A tryptophan in a surface loop is the most distinctive residue of the binding site on the [ribosomal protein bS18]-alanine N-acetyltransferase of an Oscillospiraceae bacterium. Around it lie hydrophobic strand residues, several glutamates and another loop rich in aromatics.

Target sequence: MALFRTGRCGRVTVERLREEHLAGVADIEKACFSEPWSESALRLLLTDTALGFVALADDGSVASYVGMMTVADEGQITNVATHPDFQRQGYGSAALDGLLAFAAQNGIAEIFLEVRRSNEAARALYTSRGFESVGERKAFYRFPTEDAVIMKKCI

The starting design was a 77-residue minibinder: MTEEEFERRVIARVREFAKEFGMTIRAERDPDGEFVIRIRRDGSSIASRVDFDRYTEDQQVQAVRREALIFFYTLRR

Computed backbone of the complex, before any changes:
């Protein structure tokens, strides 16, 4: 368990994703996406070929989560979401930092992600954590259609 | 490995996962003859080229799941 202080107020607890967090992660999914992952799909993040981290608010609610699928020594971040009630308070970056710290100590050599070209805040966050743009996927996202930037961090 | 062998040995092992997300996954060759997996959902598709030969069969299953999840995220919001 890692304790982070944000620039806002309150404490941020960061933990590896476990069974008891899944209901809170499902709530984030429903709040953020038109097609949320089911709880059974979220269980993929509990398997030994995936890695999940959560950031918890002071009251114990799940404020943010990050999920990564692994193959060999390669990681692919597939899930990053923060509950709307907790956005812009450092919970998303705390969850990401927990995952990155764990990956660095546990055999991951490279981590990839995709991000909308227009998402300047997320791209800035990833850049500050050592990710670099390494490519693009044209018209990758829908609703609206938009290119993705592929970002990579070497560990 | 042929497309048919890959379908039987790898894609079959992700079929329940694919069904959970409303996707179908097929092995095929692109016009250049390169091996790809095609992932479809709701009239949209992506072809993913992955060097599966660098992976064990179990890792190939995980790589197919990874590609499907990447595609699924393109359809959210």
């Amino acid at each position: 368990m890692a304790l982070f202080r944000t620039g806002r107020c309150g404490r941020v607890t960061v933990e590896r994703l476990r069974e008891e967090h899944l209901a809170g992660v499902a709530d984030i999914e429903k709040a953020c996406f038109s097609e949320p992952w089911s709880e059974s799909a979220l269980r993929l993040l509990l398997t030994d070929t995936a890695l999940g981290f959560v950031a918890l608010a002071d009251d114990g609610s799940v404020a943010s989560y990050v999920g990564m699928m692994t193959v060999a020594d390669e990681g692919q971040i597939t899930n990053v979401a923060t509950h709307p009630d907790f956005q812009r308070q450092g919970y998303g970056s705390a969850a990401l930092d927990g995952l990155l710290a764990f990956a660095a100590q546990n055999g991951i050599a490279e981590i990839f992600l995709e991000v909308r070209r227009s998402n300047e805040a997320a791209r800035a966050l990833y850049t500050s954590r050592g990710f670099e743009s390494v490519g693009e996927r044209k018209a990758f996202y829908r609703f609206p259609t938009e290119d993705a930037v592929i970002m990579k961090k070497c560990i | 490995m042929t497309e048919e062998e890959f379908e039987r040995r790898v894609i079959a092992r992700v079929r329940e996962f694919a069904k959970e997300f409303g996707m179908t996954i097929r092995a095929e060759r692109d016009p250049d003859g390169e091996f790809v997996i095609r992932i479809r959902r709701d009239g949209s598709s992506i072809a993913s080229r992955v060097d599966f030969d660098r992976y064990t069969e179990d890792q190939q299953v995980q790589a197919v799941r990874r590609e499907a999840l990447i595609f699924f995220y393109t359809l959210r919001r």

Nothing was measured in the laboratory; every structure and outcome was computed.

## Positions 55 and 62

The first candidate changed Y to F at position 55 and Q to L at position 62. The loop tyrosine had rested on the target's V71 and hydrogen-bonded to its E74, while the glutamine, in helix 2, had bonded to its T49. The predicted effect was that binding became neither stronger nor weaker, and the starting design remained the running best. Both replacements kept nonpolar contact, suggesting that the lost hydrogen bonds were dispensable or offset by new ones elsewhere.

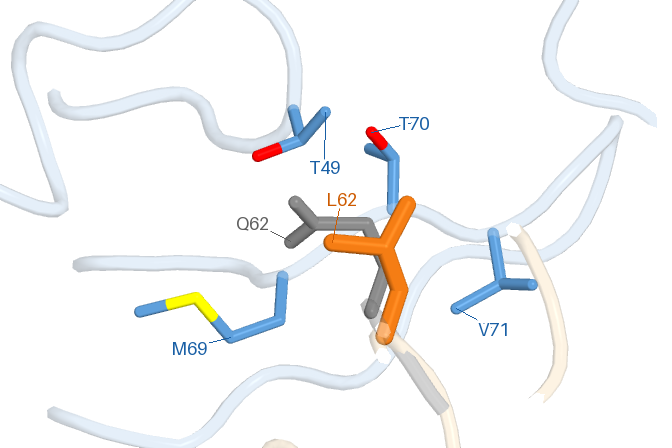
Q to L at position 62 near the target's T49 and V71, with the old side chain gray, the new one orange and target residues blue. In every panel, a dashed line is a polar contact in that particular model; only those that persist from model to model count as bonds in the text.

## Positions 21 and 70

F to Y at position 21, in helix 1, came with I to F at position 70, in helix 2. The phenylalanine had lain against the target's W37 and A41, the isoleucine against its Q76 and F140. This variant showed greatly reduced predicted binding. The binder shifted: its Y21 had no stable partner, and its F70 met the target's T78, E114 and F140. The added bulk may have fitted poorly at either position.

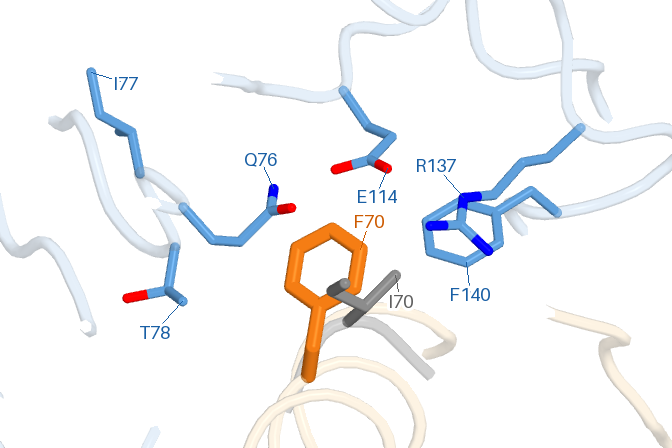
I to F at position 70, with the target's Q76, T78, E114 and F140.

## Positions 55 and 76

Y to I at position 55 replaced the ring beside the target's V71 and E74. R to L at position 76 replaced a loop arginine that engaged the target's E29, F33 and E35 backbone. With both in place, the binder was predicted to underperform the running best badly. No reliable binding arrangement emerged, leaving no contacts to explain the result.

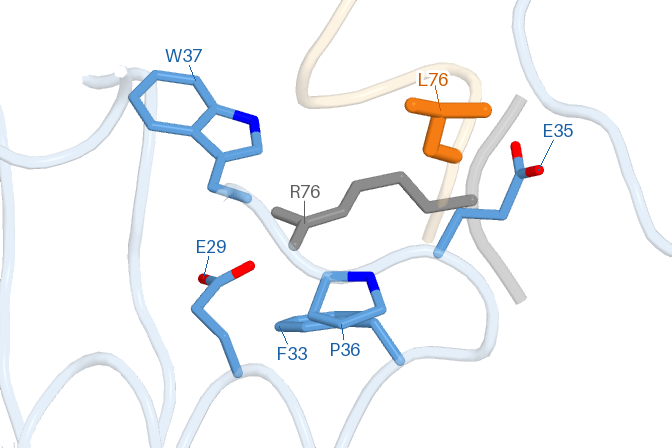
R to L at position 76, with the target's E29, F33 and E35.

## Positions 20 and 75

The next substitutions were E to A at position 20, which had hydrogen-bonded to the target's S38 and S40, and L to Y at position 75, which had touched its R142. The computed effect on binding was neutral, and neither was kept. The alanine made no lasting contact and the tyrosine still lay on that arginine, so both positions seemed tolerant.

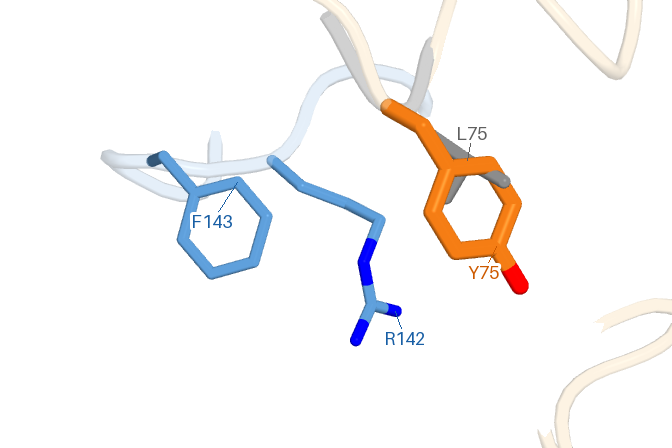
L to Y at position 75, with the target's R142 and F143.

## Positions 17 and 41

F to L at position 17 altered a helix 1 contact with the target's L44, and R to E at position 41 altered a strand residue salt-bridged to its E35. Predicted binding afterwards was much weaker. The leucine only grazed its partner and the salt bridge vanished. Poorer packing, an acid facing an acid, or both could have been responsible.

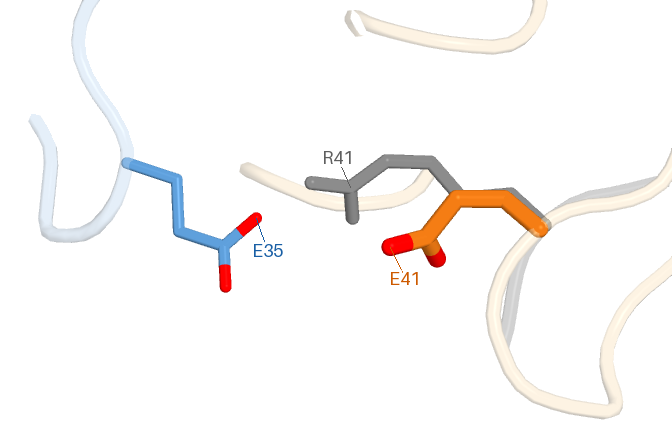
R to E at position 41, with the target's E35.

## Positions 59 and 70

This candidate combined Q to W at position 59, where helix 2 touched the target's V71, with I to R at position 70, beside its Q76 and F140. The predicted effect was that binding became far weaker. The complex could not be modelled with confidence, so crowding by the larger side chains remained a conjecture.

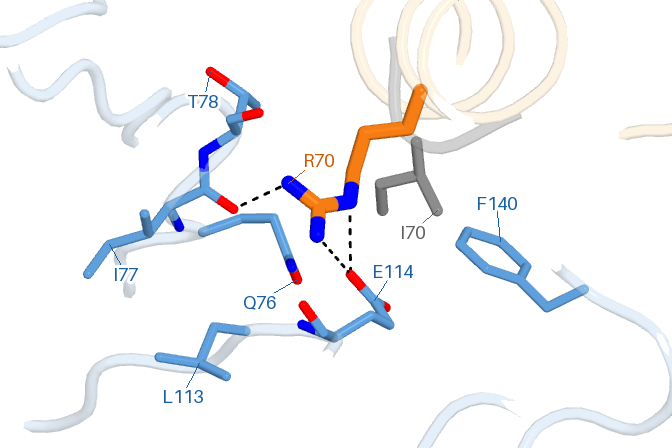
I to R at position 70, with the target's Q76, E114 and F140.

## Positions 44 and 73

S to F at position 44 replaced a strand serine that scarcely reached the target's R142. Y to W at position 73 replaced a helix 2 tyrosine lying on its T78 and N79. The variant showed improved predicted binding and became the running best. The phenylalanine covered the target's R142 and F143, while the tryptophan added contact with its F33 and a hydrogen bond to its T78 backbone. Both probably buried more surface, though their contributions could not be separated.

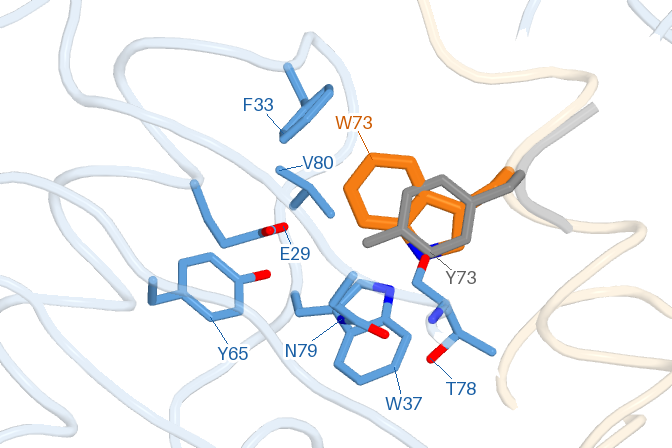
Y to W at position 73, with the target's F33, T78 and N79.

## Positions 21 and 54

F to Q at position 21, against the target's W37 and A41, accompanied R to D at position 54, a loop residue paired with its E74. So altered, the binder underperformed the running best in prediction. The glutamine hardly reached either partner, and the salt bridges from both position 54 and the binder's R66 to that glutamate disappeared. Lost aromatic packing and charge repulsion were both plausible causes.

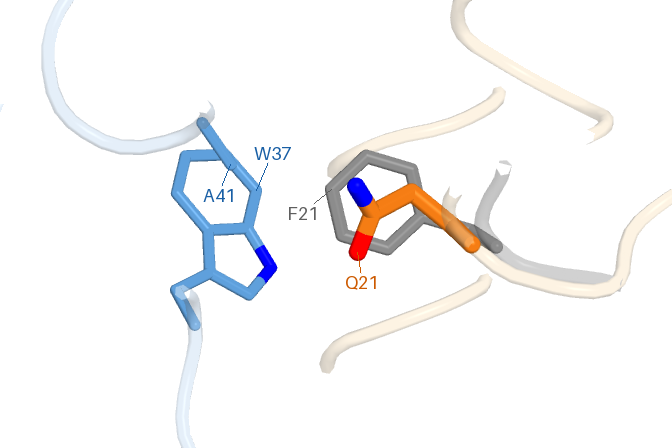
F to Q at position 21, with the target's W37 and A41.

## Positions 54 and 70

R to H at position 54, opposite the target's E74, was joined by I to R at position 70, against its Q76 and F140. The predicted effect on binding was neutral, and the running best stood. The histidine lost the salt bridge, but the new arginine formed one with the target's E114, despite approaching its positive R137. Gain and loss may have cancelled. Arginine was thus tolerable here, casting suspicion on the tryptophan tried earlier at position 59, although the background also differed.

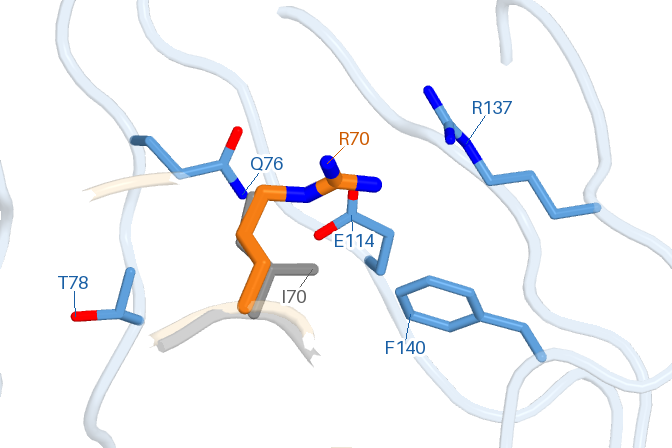
I to R at position 70, with the target's Q76, E114 and R137.

## Positions 11 and 74

I to L at position 11 changed a helix 1 residue without steady target contact. T to S at position 74 changed a helix 2 residue that touched the target's F140 and Y141 and bonded backbone to backbone with its R142. Modelled binding was stronger, and both were carried forward. The serine kept those contacts and added a hydrogen bond to the target's F140 backbone, perhaps because losing a methyl freed its hydroxyl. The leucine stayed off the interface, though it may have helped indirectly.

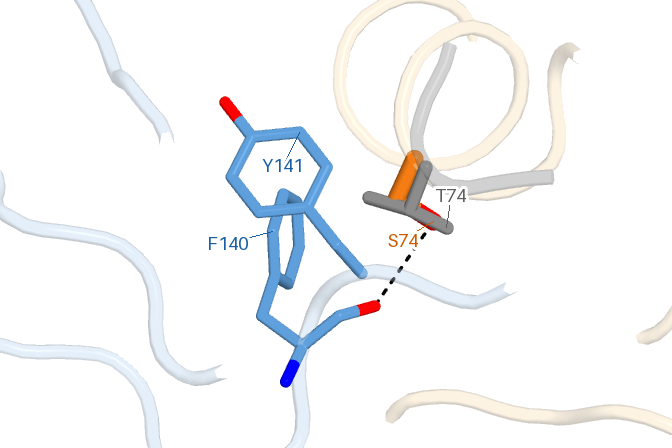
T to S at position 74, with the target's F140 and Y141.

## Positions 70 and 77

I to L at position 70, beside the target's Q76 and F140, came with R to N at position 77, the terminal residue, which touched its F143 and bonded to its S34 backbone. The pair was predicted to weaken binding. The leucine traded the target's F140 for E114, the asparagine merely brushed the surface, and the binder's W73 lost its hydrogen bonds. The end of the chain may have loosened.

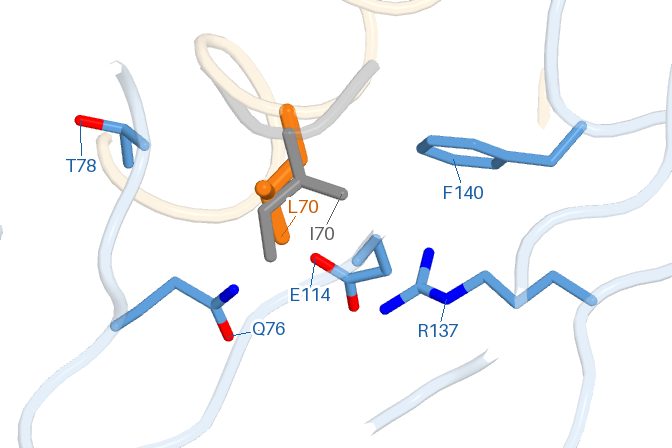
I to L at position 70, with the target's Q76, E114 and F140.

## Positions 70 and 76

Here I to M at position 70, next to the target's Q76 and F140, was paired with R to W at position 76, which had engaged its E29, F33 and E35. The variant showed reduced predicted binding. Methionine preserved both contacts, whereas tryptophan settled on the target's E35 and F143. The binder's R77 took over the salt bridge to E29, apparently without making up for the disruption.

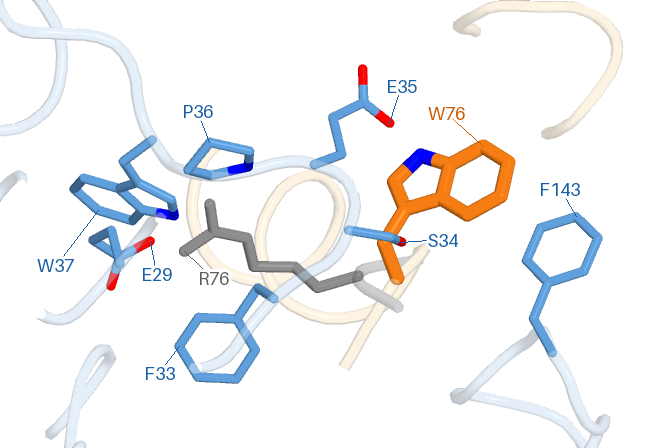
R to W at position 76, with the target's E29, E35 and F143.

## Positions 72 and 76

F to L at position 72, where helix 2 met the target's W37, accompanied R to H at position 76, the partner of its E29. With these in place, the binder was computed to underperform the running best. The leucine still touched the target's W37, but the binder's F21 no longer did, and the histidine moved to the target's E35 and F143. Either smaller side chain could have unsettled the packing.

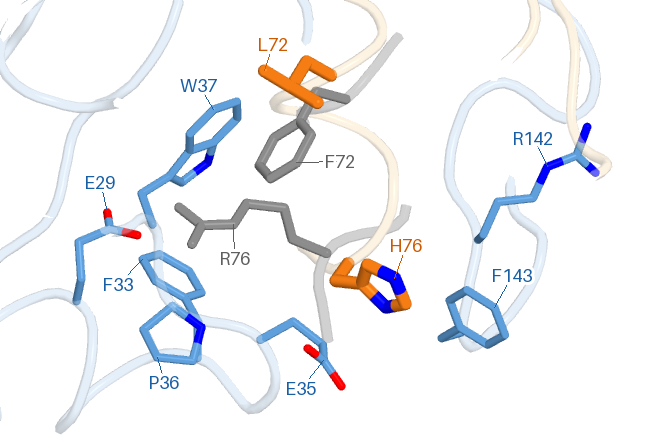
R to H at position 76 and F to L at position 72, with the target's E29, E35, W37 and F143.

## Positions 21 and 76

F to E at position 21 replaced the ring on the target's W37 and A41, and R to K at position 76 replaced the arginine at its E29, F33 and E35. The predicted effect on binding was strongly negative. The glutamate bonded to the target's S38 instead. Lysine kept the E29 salt bridge but left F33, so charge alone did not reproduce arginine's contacts. Placing an acid on a hydrophobic patch was probably costly too.

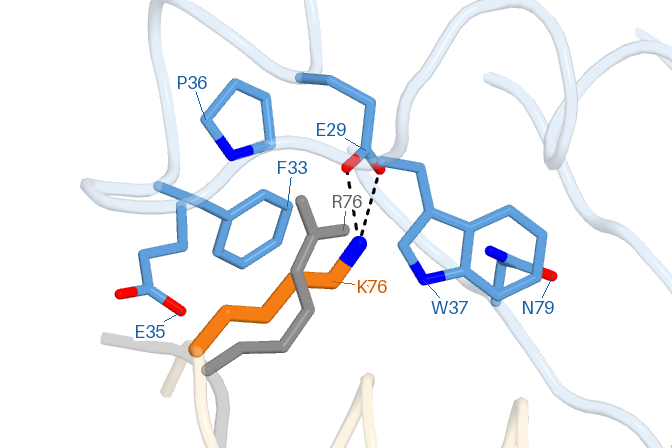
R to K at position 76, with the target's E29, F33, E35 and W37.

## Positions 41 and 75

R to K at position 41, paired with the target's E35, came with L to V at position 75, against its R142. Predicted binding was about the same, and neither was adopted. Lysine retained the salt bridge while valine only skimmed the surface, suggesting that position 41 needed just a positive charge and position 75 contributed little.

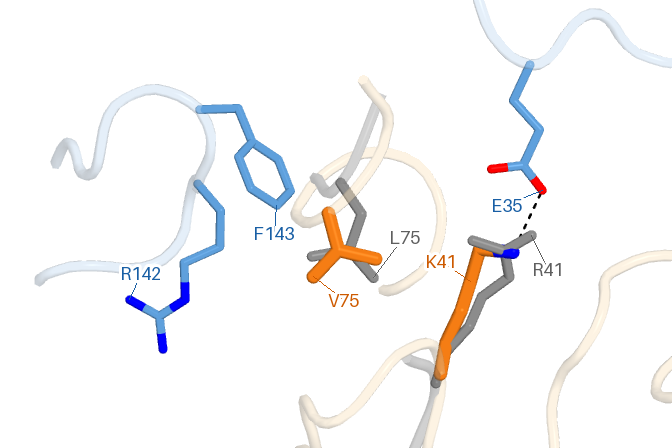
L to V at position 75 and R to K at position 41, with the target's E35, R142 and F143.

## Positions 55 and 62 revisited

Y to K at position 55 replaced the ring at the target's V71 and E74, and Q to N at position 62 shortened a residue touching its T49 and V71. The computed effect was that binding became much weaker. The lysine found no stable partner, the asparagine reached only T49, and the binder's R54 lost its salt bridge. Uncovering the target's V71 offered a plausible explanation.

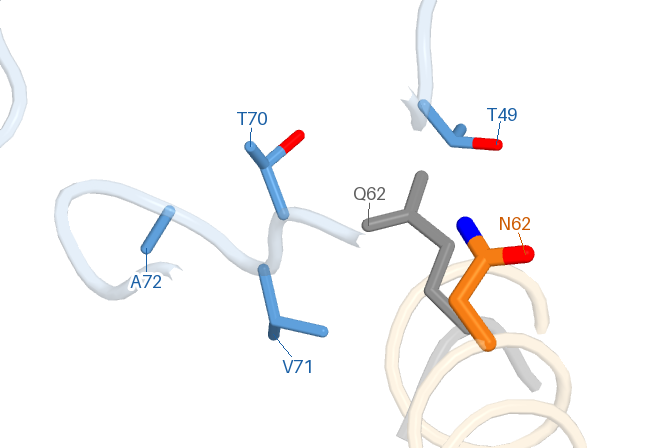
Q to N at position 62, with the target's T49 and V71.

## Positions 17 and 20

F to H at position 17, on the target's L44, was combined with E to P at position 20, by then only lightly touching its S40 and A41. This variant showed sharply reduced predicted binding. Neither replacement held a target contact. Histidine probably suited the target's L44 poorly, and proline may have distorted helix 1.

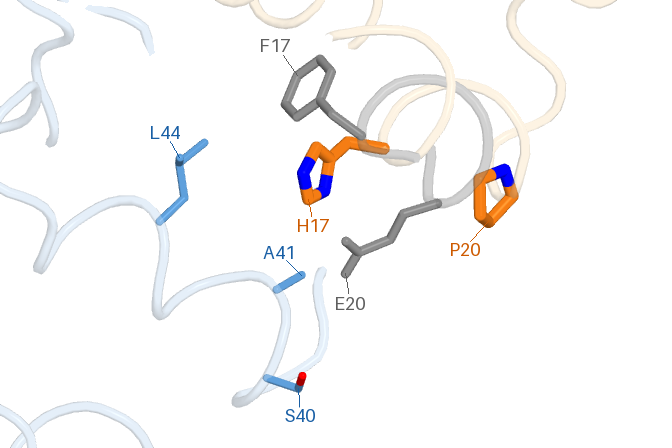
E to P at position 20 and F to H at position 17, with the target's S40, A41 and L44.

## The resulting design

The best design overall carried I to L at position 11, S to F at position 44, Y to W at position 73 and T to S at position 74. Its interface was confidently modelled, and it was predicted to bind better than the starting design.

Final sequence: MTEEEFERRVLARVREFAKEFGMTIRAERDPDGEFVIRIRRDGFSIASRVDFDRYTEDQQVQAVRREALIFFWSLRR

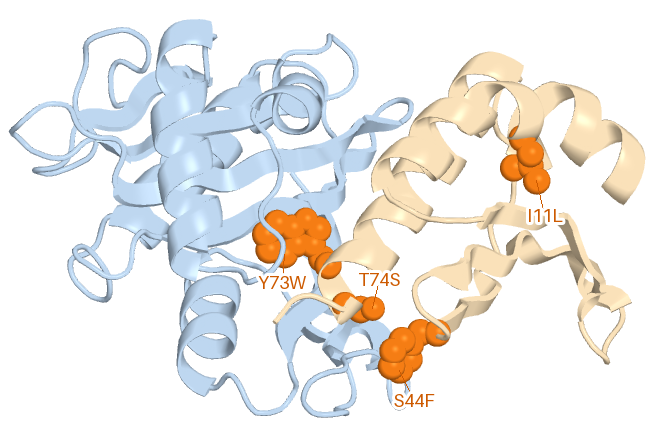
The whole final complex, with the target pale blue, the binder pale orange and the changed side chains as orange spheres.

Because substitutions came in pairs, preferences at single positions remained inferences. The predictions favored phenylalanines at binder positions 17, 21 and 72 over the target's L44, A41 and W37, and an aromatic at position 55 against its V71. They also favored phenylalanine at position 44 by the target's R142 and F143, tryptophan at position 73 by its F33, T78 and N79, and serine at position 74 by its F140 backbone. Positive residues at positions 41, 66 and 76 complemented the target's E35, E74 and E29, and every candidate lacking arginine at position 76 fared worse. Nothing improved on isoleucine at position 70, while position 75 was permissive. The predictions argued against acids facing the target's glutamates, polar replacements for the contacting aromatics, and proline within helix 1.